Side-chain swaps in a nanobody against an LSM domain protein

The target, an LSM domain protein from Eubacteriales: MVNIWDFANSSIVKLRTIEGNEYKGKVVCVDDAEEDEEVTEDSITIDVKGKYIGFNQSEIEIIEEVK

The starting nanobody: QVQLQESGGGLVQAGGSLRLSCAASGNIFRIKMRGWYRQAPGKERELVASIMRGGYTNYADSVKGRFTISRDNAKNTVYLQMNSLKPEDTAVYYCAALERLRRYFSPSDENAYVYWGQGTQVTVSS

Folding the sequences together gives this model.
């Protein structure tokens, strides 16, 4: 079971979504779910070549630190 | 809801330094990222630097190594230290803030920022 908070202090991660899409990037932040918004899960945001991409905890099949 | 107030602009000789401040007030705990943009006459507004609540920073290539973005959490203020200023840095500098991270965005996407300051003029003479 993957907990994205384990990666809050990581520099670079590799991430595969449950749909099979793969990404590699620098960890920007890990955020709590917000009650009054569409976002109902904790999320991790990574910087992929200047684009910030957010992933909900439930979207992530695999995440691992690079180096 | 959130007000942003820039200060610290002015006239400076090439090679000089300035520090801009962006004080935030109001419902500020929802702010996830702040950025500095600039717009020179006849040019499009461009990202200079951004800083996430957690400290992750980003810089435009044209200012990397010369400018430093930082924040003082106690004062709810973000700073832009501008060193080794060049005439091409002459512009109105704007502070902007973003409350909500979208699934896909770039720090340089102006449309993502919800709050904007009124701008402060920086003029670098040769």
């Amino acid at each position: 079971m993957v907990n994205i908070w384990d990666f809050a202090n990581s520099s670079i991660v590799k991430l595969r979504t449950i749909e099979g899409n793969e990404y590699k990037g620098k960890v920007v932040c890990v955020d709590d779910a917000e009650e009054d918004e569409e976002v109902t899960e904790d999320s991790i945001t990574i910087d992929v070549k200047g684009k910030y991409i957010g992933f909900n905890q439930s979207e992530i099949e695999i995440i691992e630190e690079v180096k | 809801q959130v007000q942003l107030q820039e200060s610290g602009g002015g006239l400076v000789q090439a090679g000089g330094s300035l520090r801009l401040s962006c004080a935030a007030s109001g419902n500020i705990f929802r702010i996830k990222m702040r950025g500095w943009y600039r717009q020179a006459p006849g040019k499009e507004r461009e990202l200079v630097a951004s800083i996430m609540r957690g400290g992750y920073t980003n810089y435009a290539d044209s200012v990397k190594g010369r400018f430093t973005i930082s924040r003082d959490n106690a004062k709810n203020t973000v700073y832009l230290q501008m060193n080794s200023l060049k005439p091409e840095d002459t512009a109105v500098y704007y502070c902007a803030a973003l409350e909500r991270l979208r699934r896909y965005f770039s720090p340089s996407d102006e449309n993502a920022y919800v709050y904007w300051g009124q701008g402060t003029q920086v003029t670098v003479s040769s």

The site lies mostly on the target's strands. From the nanobody's CDR2, Met52 and Tyr56 rest against target Val28 and Tyr52. In CDR3, Arg103 and Phe105 pair their backbones with target Gly54 and Tyr52, respectively, while Arg30 and Lys32 in CDR1 form salt bridges with acidic target residues.

All structures and outcomes here are a model's predictions, unverified by measurement. Numbering runs sequentially along each chain, not by an antibody scheme, and residues are the nanobody's unless marked as the target's. Each candidate is made from, and compared with, the best design so far, called the parent sequence.

1. Is Tyr104→Glu + Val114→Ala predicted to strengthen or weaken binding? It is predicted to strengthen it. In CDR3, Tyr104 lies against target Ile53. Glutamate keeps that contact and adds packing and a salt bridge with target Lys51, although Lys32 loses its bridge to target Asp31. Position 114 has no steady contact before or after, so the new charge pair is the likelier cause. Both swaps enter the parent sequence.

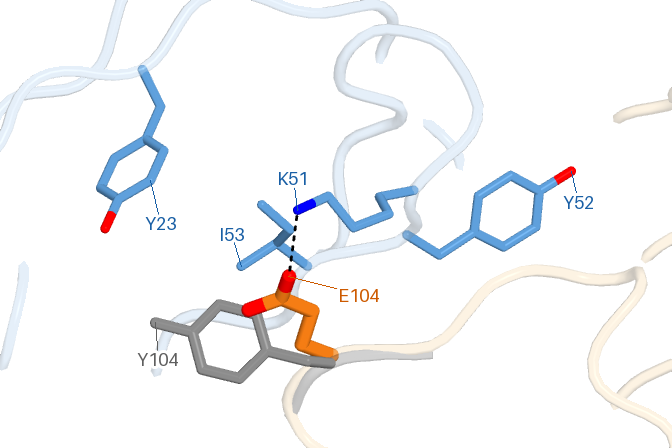
Tyr104→Glu beside target Lys51 and Ile53, with the old side chain gray, the new one orange and target residues blue. These views use one predicted model apiece and draw its polar contacts as dashes; the description keeps to bonds found in a majority of the models.

2. Is Arg53→Gln + Arg100→Leu + Pro107→Glu likely to gain or lose affinity? It is likely to lose a great deal. In the parent sequence, Pro107 sits against target Tyr52, Arg100 grazes target Glu38, and Arg53 has no steady partner. The candidate cannot be placed reliably, so its contacts are unknown. Removing two positive charges and adding a negative one may suit this acidic target poorly, as may losing the proline ring.

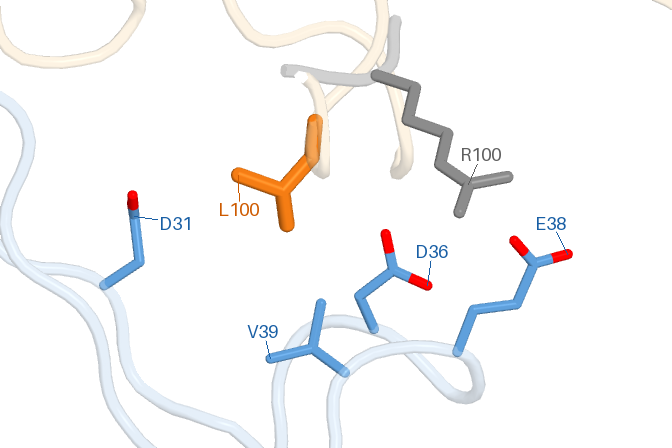
Arg100→Leu with target Asp31, Asp36, Glu38 and Val39.

3. With Met52→Ile + Arg53→His + Phe105→Tyr, is binding tightened or loosened? Seemingly neither, as modelled. Isoleucine covers target Val28, Cys29 and Tyr52 as methionine does, tyrosine preserves the packing and backbone bond with target Tyr52, and position 53 stays unengaged. These conservative replacements appear to do the same jobs. Contacts gained elsewhere, including salt bridges from Arg30 and Lys32, bring no net benefit, and the parent sequence stays.

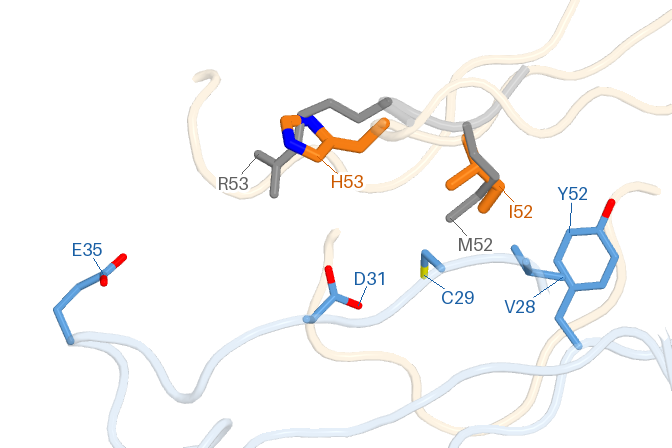
Met52→Ile + Arg53→His with target Val28, Cys29, Glu35 and Tyr52.

4. Would ordering Arg53→Lys + Asn58→Arg + Arg103→Glu give us a better binder? No, a worse one is predicted. Arg58 gains a hydrogen bond to the backbone of target Gly50, and Lys53 finds no partner. Position 103, however, loses both its salt bridge with target Glu59 and its backbone pairing with target Gly54. Facing one acid with another probably costs more than the new bond returns.

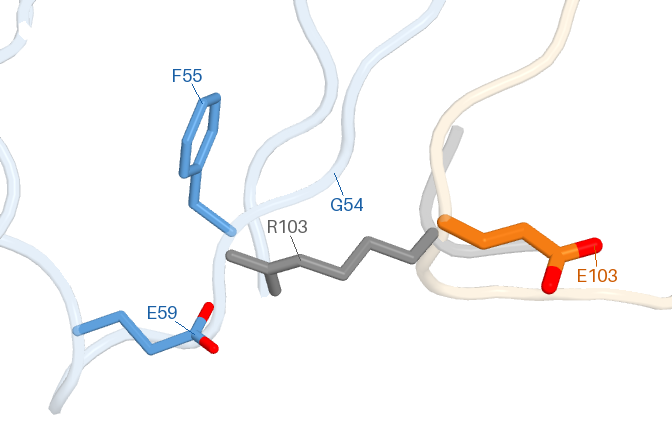
Arg103→Glu with target Gly54, Phe55 and Glu59.

5. Should we expect Arg53→Ser + Arg100→Lys to strengthen or weaken binding? Neither; predicted binding stays about the same. Position 53 still lacks a steady contact, while Lys100 turns a glancing touch with target Glu38 into a salt bridge. A charge pair on a target loop may gain little over contact with water. Neither swap is kept.

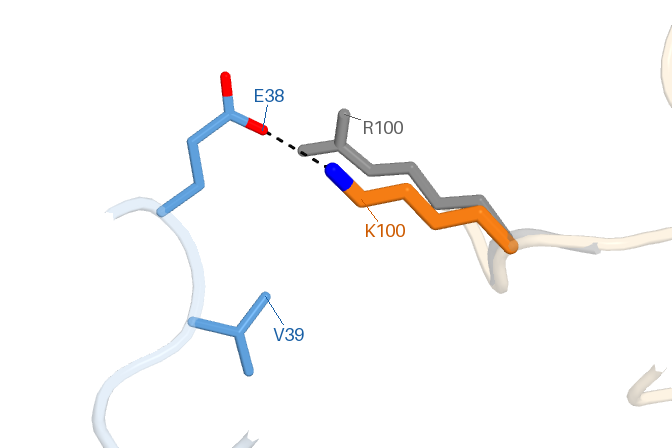
Arg100→Lys beside target Glu38 and Val39.

6. Is affinity likely to rise or fall with Lys32→Asn + Met52→Phe + Tyr56→Glu? It is likely to fall sharply, and no dependable bound arrangement emerges. In the parent sequence, Tyr56 nestles among target Lys26, Val28, Asp47 and Tyr52, hydrogen bonding to that aspartate. Glutamate would remove the ring and bring like charges together. Lys32 has little contact to lose, but a rigid Phe52 could crowd target Val28 and Cys29, so the blame cannot be assigned to one swap.

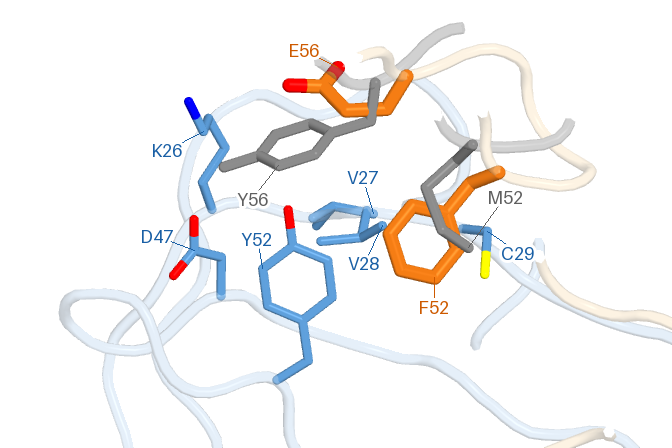
Tyr56→Glu + Met52→Phe with target Lys26, Val28, Cys29, Asp47 and Tyr52.

7. Does Tyr56→His + Leu101→Ile + Phe105→Leu tighten or loosen binding? It loosens it greatly, by the look of the prediction, leaving the nanobody's placement uncertain. Leu101 only skims the target, whereas Tyr56 and Phe105 both press on target Tyr52. Shrinking these two aromatic side chains together plausibly leaves too little packing around that ring.

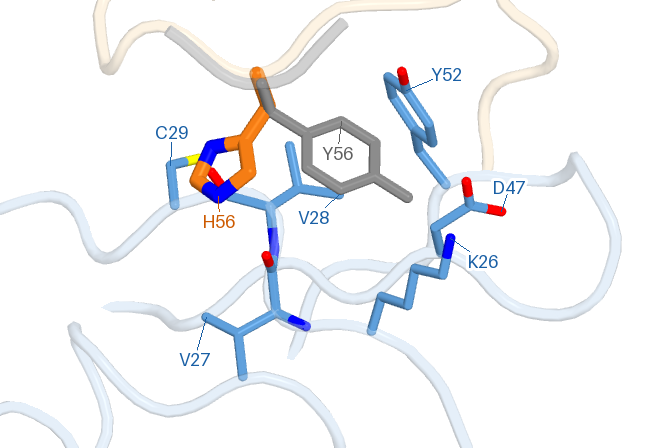
Tyr56→His among target Lys26, Val28, Asp47 and Tyr52.

8. Would Ser50→Asn + Tyr56→Phe be a better binder than the one we have? No, it is expected to be worse. Asn50 gains a hydrogen bond to target Tyr52, but Phe56, lacking a hydroxyl, loses the one to target Asp47 and now packs only against target Val27 and Val28. Met52 also loses touch with target Tyr52. The hydroxyl may help seat the ring, though Asn50 could contribute to the disturbance.

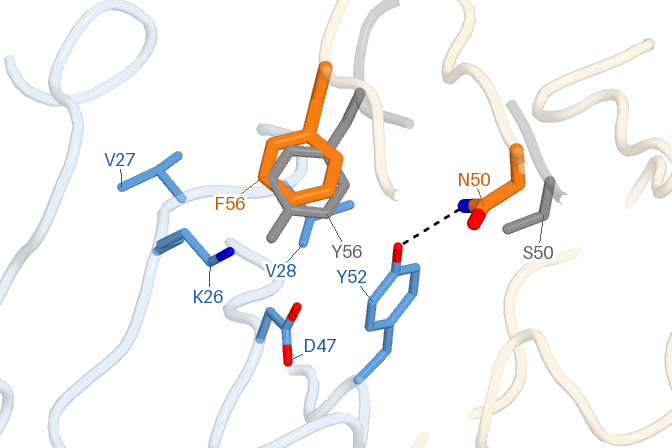
Tyr56→Phe + Ser50→Asn with target Val27, Val28, Asp47 and Tyr52.

9. Is Phe105→Met + Pro107→Met predicted to strengthen or weaken binding? It is predicted to weaken it severely. Met105 retains the backbone bond with target Tyr52 but no longer packs against that residue, and neither does Met52. Met107 keeps its own contact there and adds a backbone bond with target Gly50, while Lys32 and Leu101 gain contacts too. These additions apparently cannot replace a flat aromatic ring and a loop-stiffening proline.

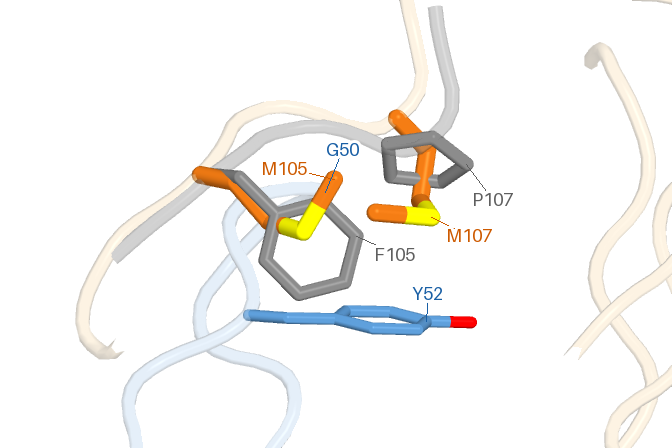
Phe105→Met + Pro107→Met beside target Gly50 and Tyr52.

10. Is Arg53→Ser + Tyr56→Leu + Glu104→Asp likely to gain or lose affinity? It is likely to lose heavily, with no trustworthy complex to inspect. Ser53 is tolerated in candidate 5, which points to the other swaps. Leucine cannot supply tyrosine's hydrogen bond to target Asp47, and aspartate, shorter than glutamate, may struggle to reach target Lys51 and Ile53.

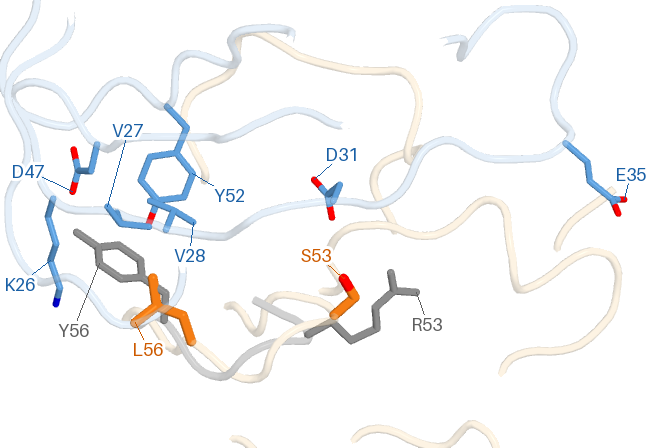
Tyr56→Leu + Arg53→Ser with target Val28, Glu35, Asp47 and Tyr52.

11. With Tyr56→Phe + Glu104→Leu, is binding tightened or loosened? Loosened, according to the model. Both new side chains preserve much of the packing, but the hydrogen bond to target Asp47 and the salt bridge to target Lys51 disappear. As in candidate 8, Met52 comes away from target Tyr52. Hydrophobic contact alone seems insufficient where the target offers polar partners.

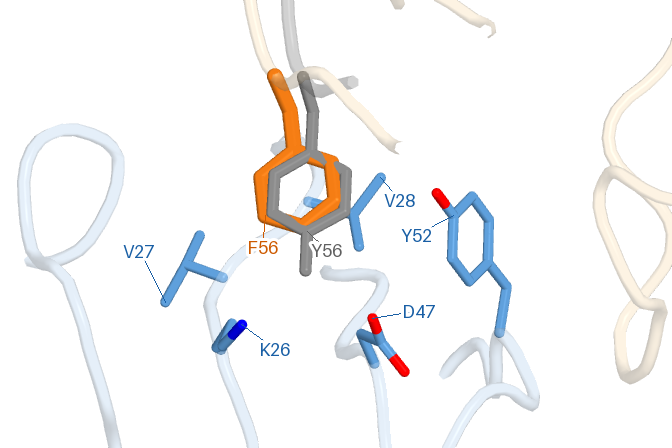
Tyr56→Phe among target Lys26, Val27, Val28, Asp47 and Tyr52.

12. Would ordering Arg103→Glu + Glu104→Pro + Phe105→Leu get us a better binder? No, the prediction is a worse one. Glu103 again gives up the links to target Gly54 and Glu59. Pro104 touches target Lys51 and Ile53 but has no charge for a salt bridge, and Leu105 holds target Tyr52 by the backbone alone. Each position loses something, so the cost may well be shared.

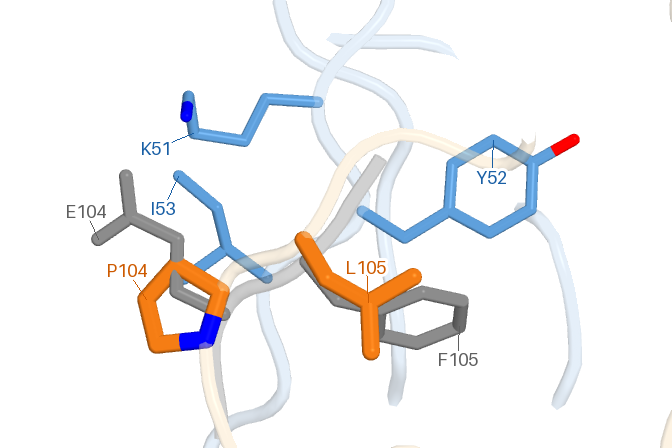
Glu104→Pro + Phe105→Leu along target Lys51, Tyr52 and Ile53.

13. Should Glu104→Asn + Ser106→Asn strengthen or weaken binding? It is predicted to weaken it. Shorter and neutral, Asn104 loses the salt bridge with target Lys51 and merely brushes target Tyr52 and Ile53. Asn106, like serine, hardly reaches target Gly50. Position 104 is therefore the likelier cause, and new contacts from Lys32 and Leu101 do not make up the difference.

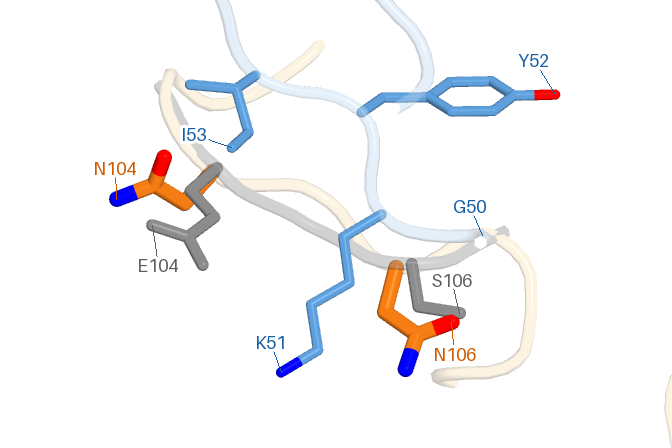
Glu104→Asn + Ser106→Asn with target Gly50, Lys51, Tyr52 and Ile53.

14. Is Gly54→Ser + Leu98→Ala + Ala112→Val likely to gain or lose affinity? It is likely to gain. The nanobody's Gly54, in CDR2, makes no steady contact, whereas serine hydrogen bonds to the backbone of target Val28 and rests against target Cys29. A small polar side chain seems well suited to this accessible stretch of strand. The other swaps make no lasting target contact, though indirect effects remain possible. All three join the parent sequence.

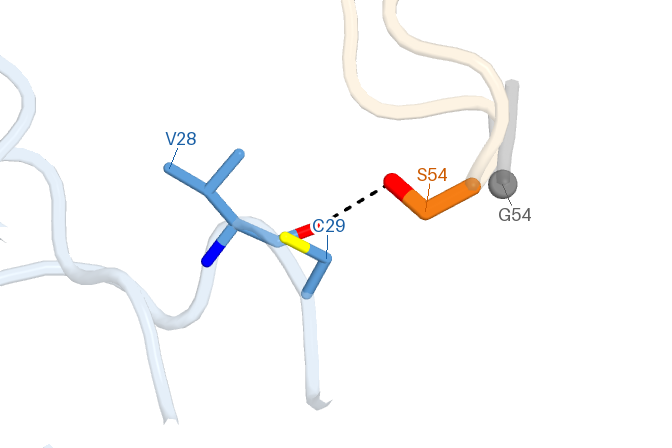
Gly54→Ser beside target Val28 and Cys29.

15. Does Met33→Leu + Glu99→Thr + Ser106→Phe tighten or loosen binding? It tightens it, by the look of the model. Where serine scarcely meets target Gly50, Phe106 lies across target Gly50 and Lys51. Glycine leaves its backbone open to a broad ring, which may explain the gain. Positions 33 and 99 stay unengaged, although removing a negative charge could also help. All three swaps are carried forward.

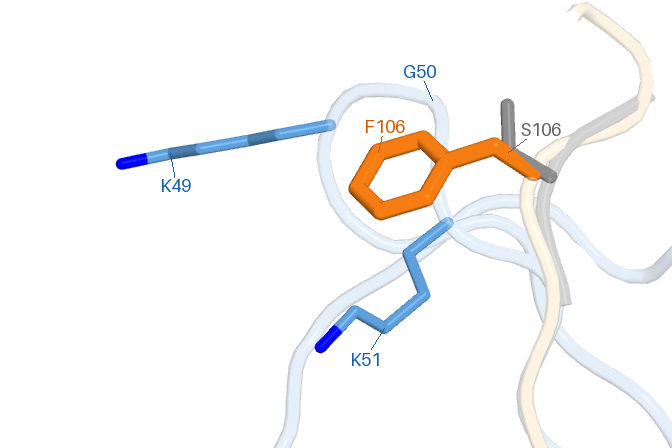
Ser106→Phe with target Lys49, Gly50 and Lys51.

16. Would Ser50→Gly + Phe105→Trp give us a better binder than we have now? No, a much worse one is expected. Tryptophan keeps both the packing and the backbone bond with target Tyr52, yet Met52 loses its contact there, as does the lightly touching position 50. Arg103 also stops packing against target Gly54, while Arg30 gains a salt bridge with target Glu37. The larger ring may displace its neighbours, or glycine may slacken CDR2, but the contacts do not fully explain so large a loss.

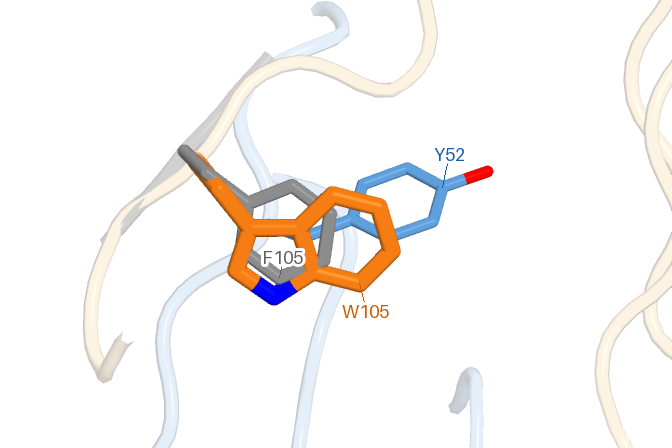
Phe105→Trp beside target Tyr52.

17. Is Ser54→Gly + Glu104→Tyr predicted to strengthen or weaken binding? It is predicted to weaken it greatly. Restoring these starting residues removes serine's contacts with target Val28 and Cys29 and the salt bridge with target Lys51, even though Tyr104 packs against target Lys51 and Ile53. Arg103 also loses its packing against target Gly54. The companion swaps from candidates 1 and 14 remain, so this supports the value of Ser54 and Glu104 as a pair, without separating their shares.

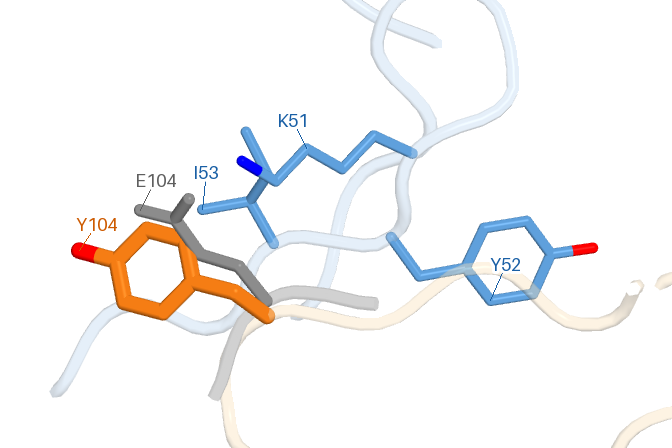
Glu104→Tyr with target Lys51, Tyr52 and Ile53.

18. Is affinity likely to rise or fall with Tyr56→Arg + Arg103→Thr? It is likely to fall steeply, and the model settles on no convincing complex. Arginine could in principle pair with target Asp47, but is probably a poor substitute for a ring over target Val27 and Val28. Threonine, meanwhile, has neither the length nor the charge to bridge to target Glu59. The parent sequence stands.

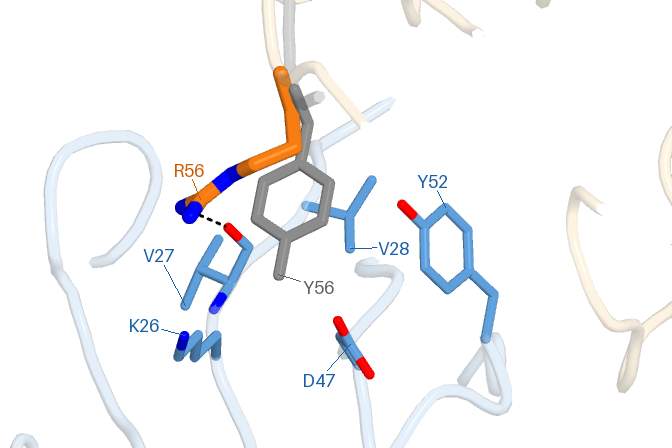
Tyr56→Arg among target Lys26, Val27, Val28, Asp47 and Tyr52.

The best design overall is candidate 15, predicted to bind far better than the starting nanobody: QVQLQESGGGLVQAGGSLRLSCAASGNIFRIKLRGWYRQAPGKERELVASIMRSGYTNYADSVKGRFTISRDNAKNTVYLQMNSLKPEDTAVYYCAAATRLRREFFPSDENVYAYWGQGTQVTVSS

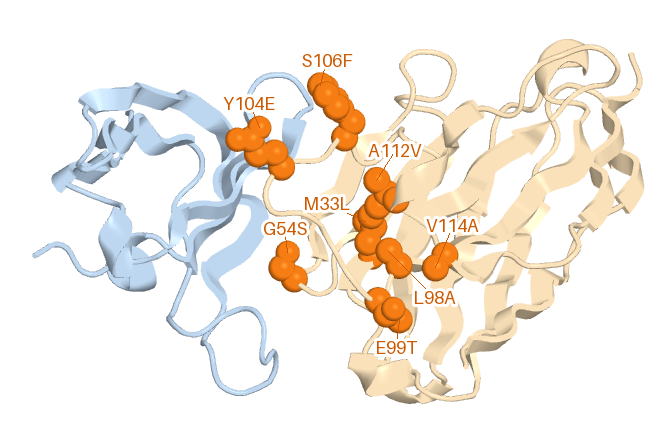
The whole final complex, with the target pale blue, the nanobody pale orange and side chains that differ from the start as orange spheres.

This design carries Met33→Leu + Gly54→Ser + Leu98→Ala + Glu99→Thr + Tyr104→Glu + Ser106→Phe + Ala112→Val + Val114→Ala, and its interface is modelled with confidence. Its contacts include salt bridges from Lys32 and Arg53 to target Asp36 and Glu35, respectively.

What, then, does this target want from a binder? The predictions favor a CDR3 that pairs its backbone with the target strand at Tyr52 and Gly54 and matches the nearby charges: arginine at 103 for target Glu59, and glutamate at 104 for target Lys51. They favor phenylalanine or tyrosine at 105 and proline at 107 against target Tyr52, with phenylalanine at 106 over target Gly50 and Lys51. In CDR2, they favor methionine or isoleucine at 52, a small hydrogen-bonding serine at 54, and tyrosine at 56, whose ring covers target Val28 while it bonds to target Asp47.

Because the swaps come in groups, the warnings are inferences too. The predictions argue against replacing Tyr56, even with phenylalanine, against removing or reversing the charge at 103, and against a neutral or shorter residue at 104. Candidates with leucine, methionine or tryptophan at 105 also fare poorly. Extra salt bridges to the target's acidic loop show little predicted benefit, so the better prospect is to preserve the packing around target Tyr52 and the polar bonds on either side of it.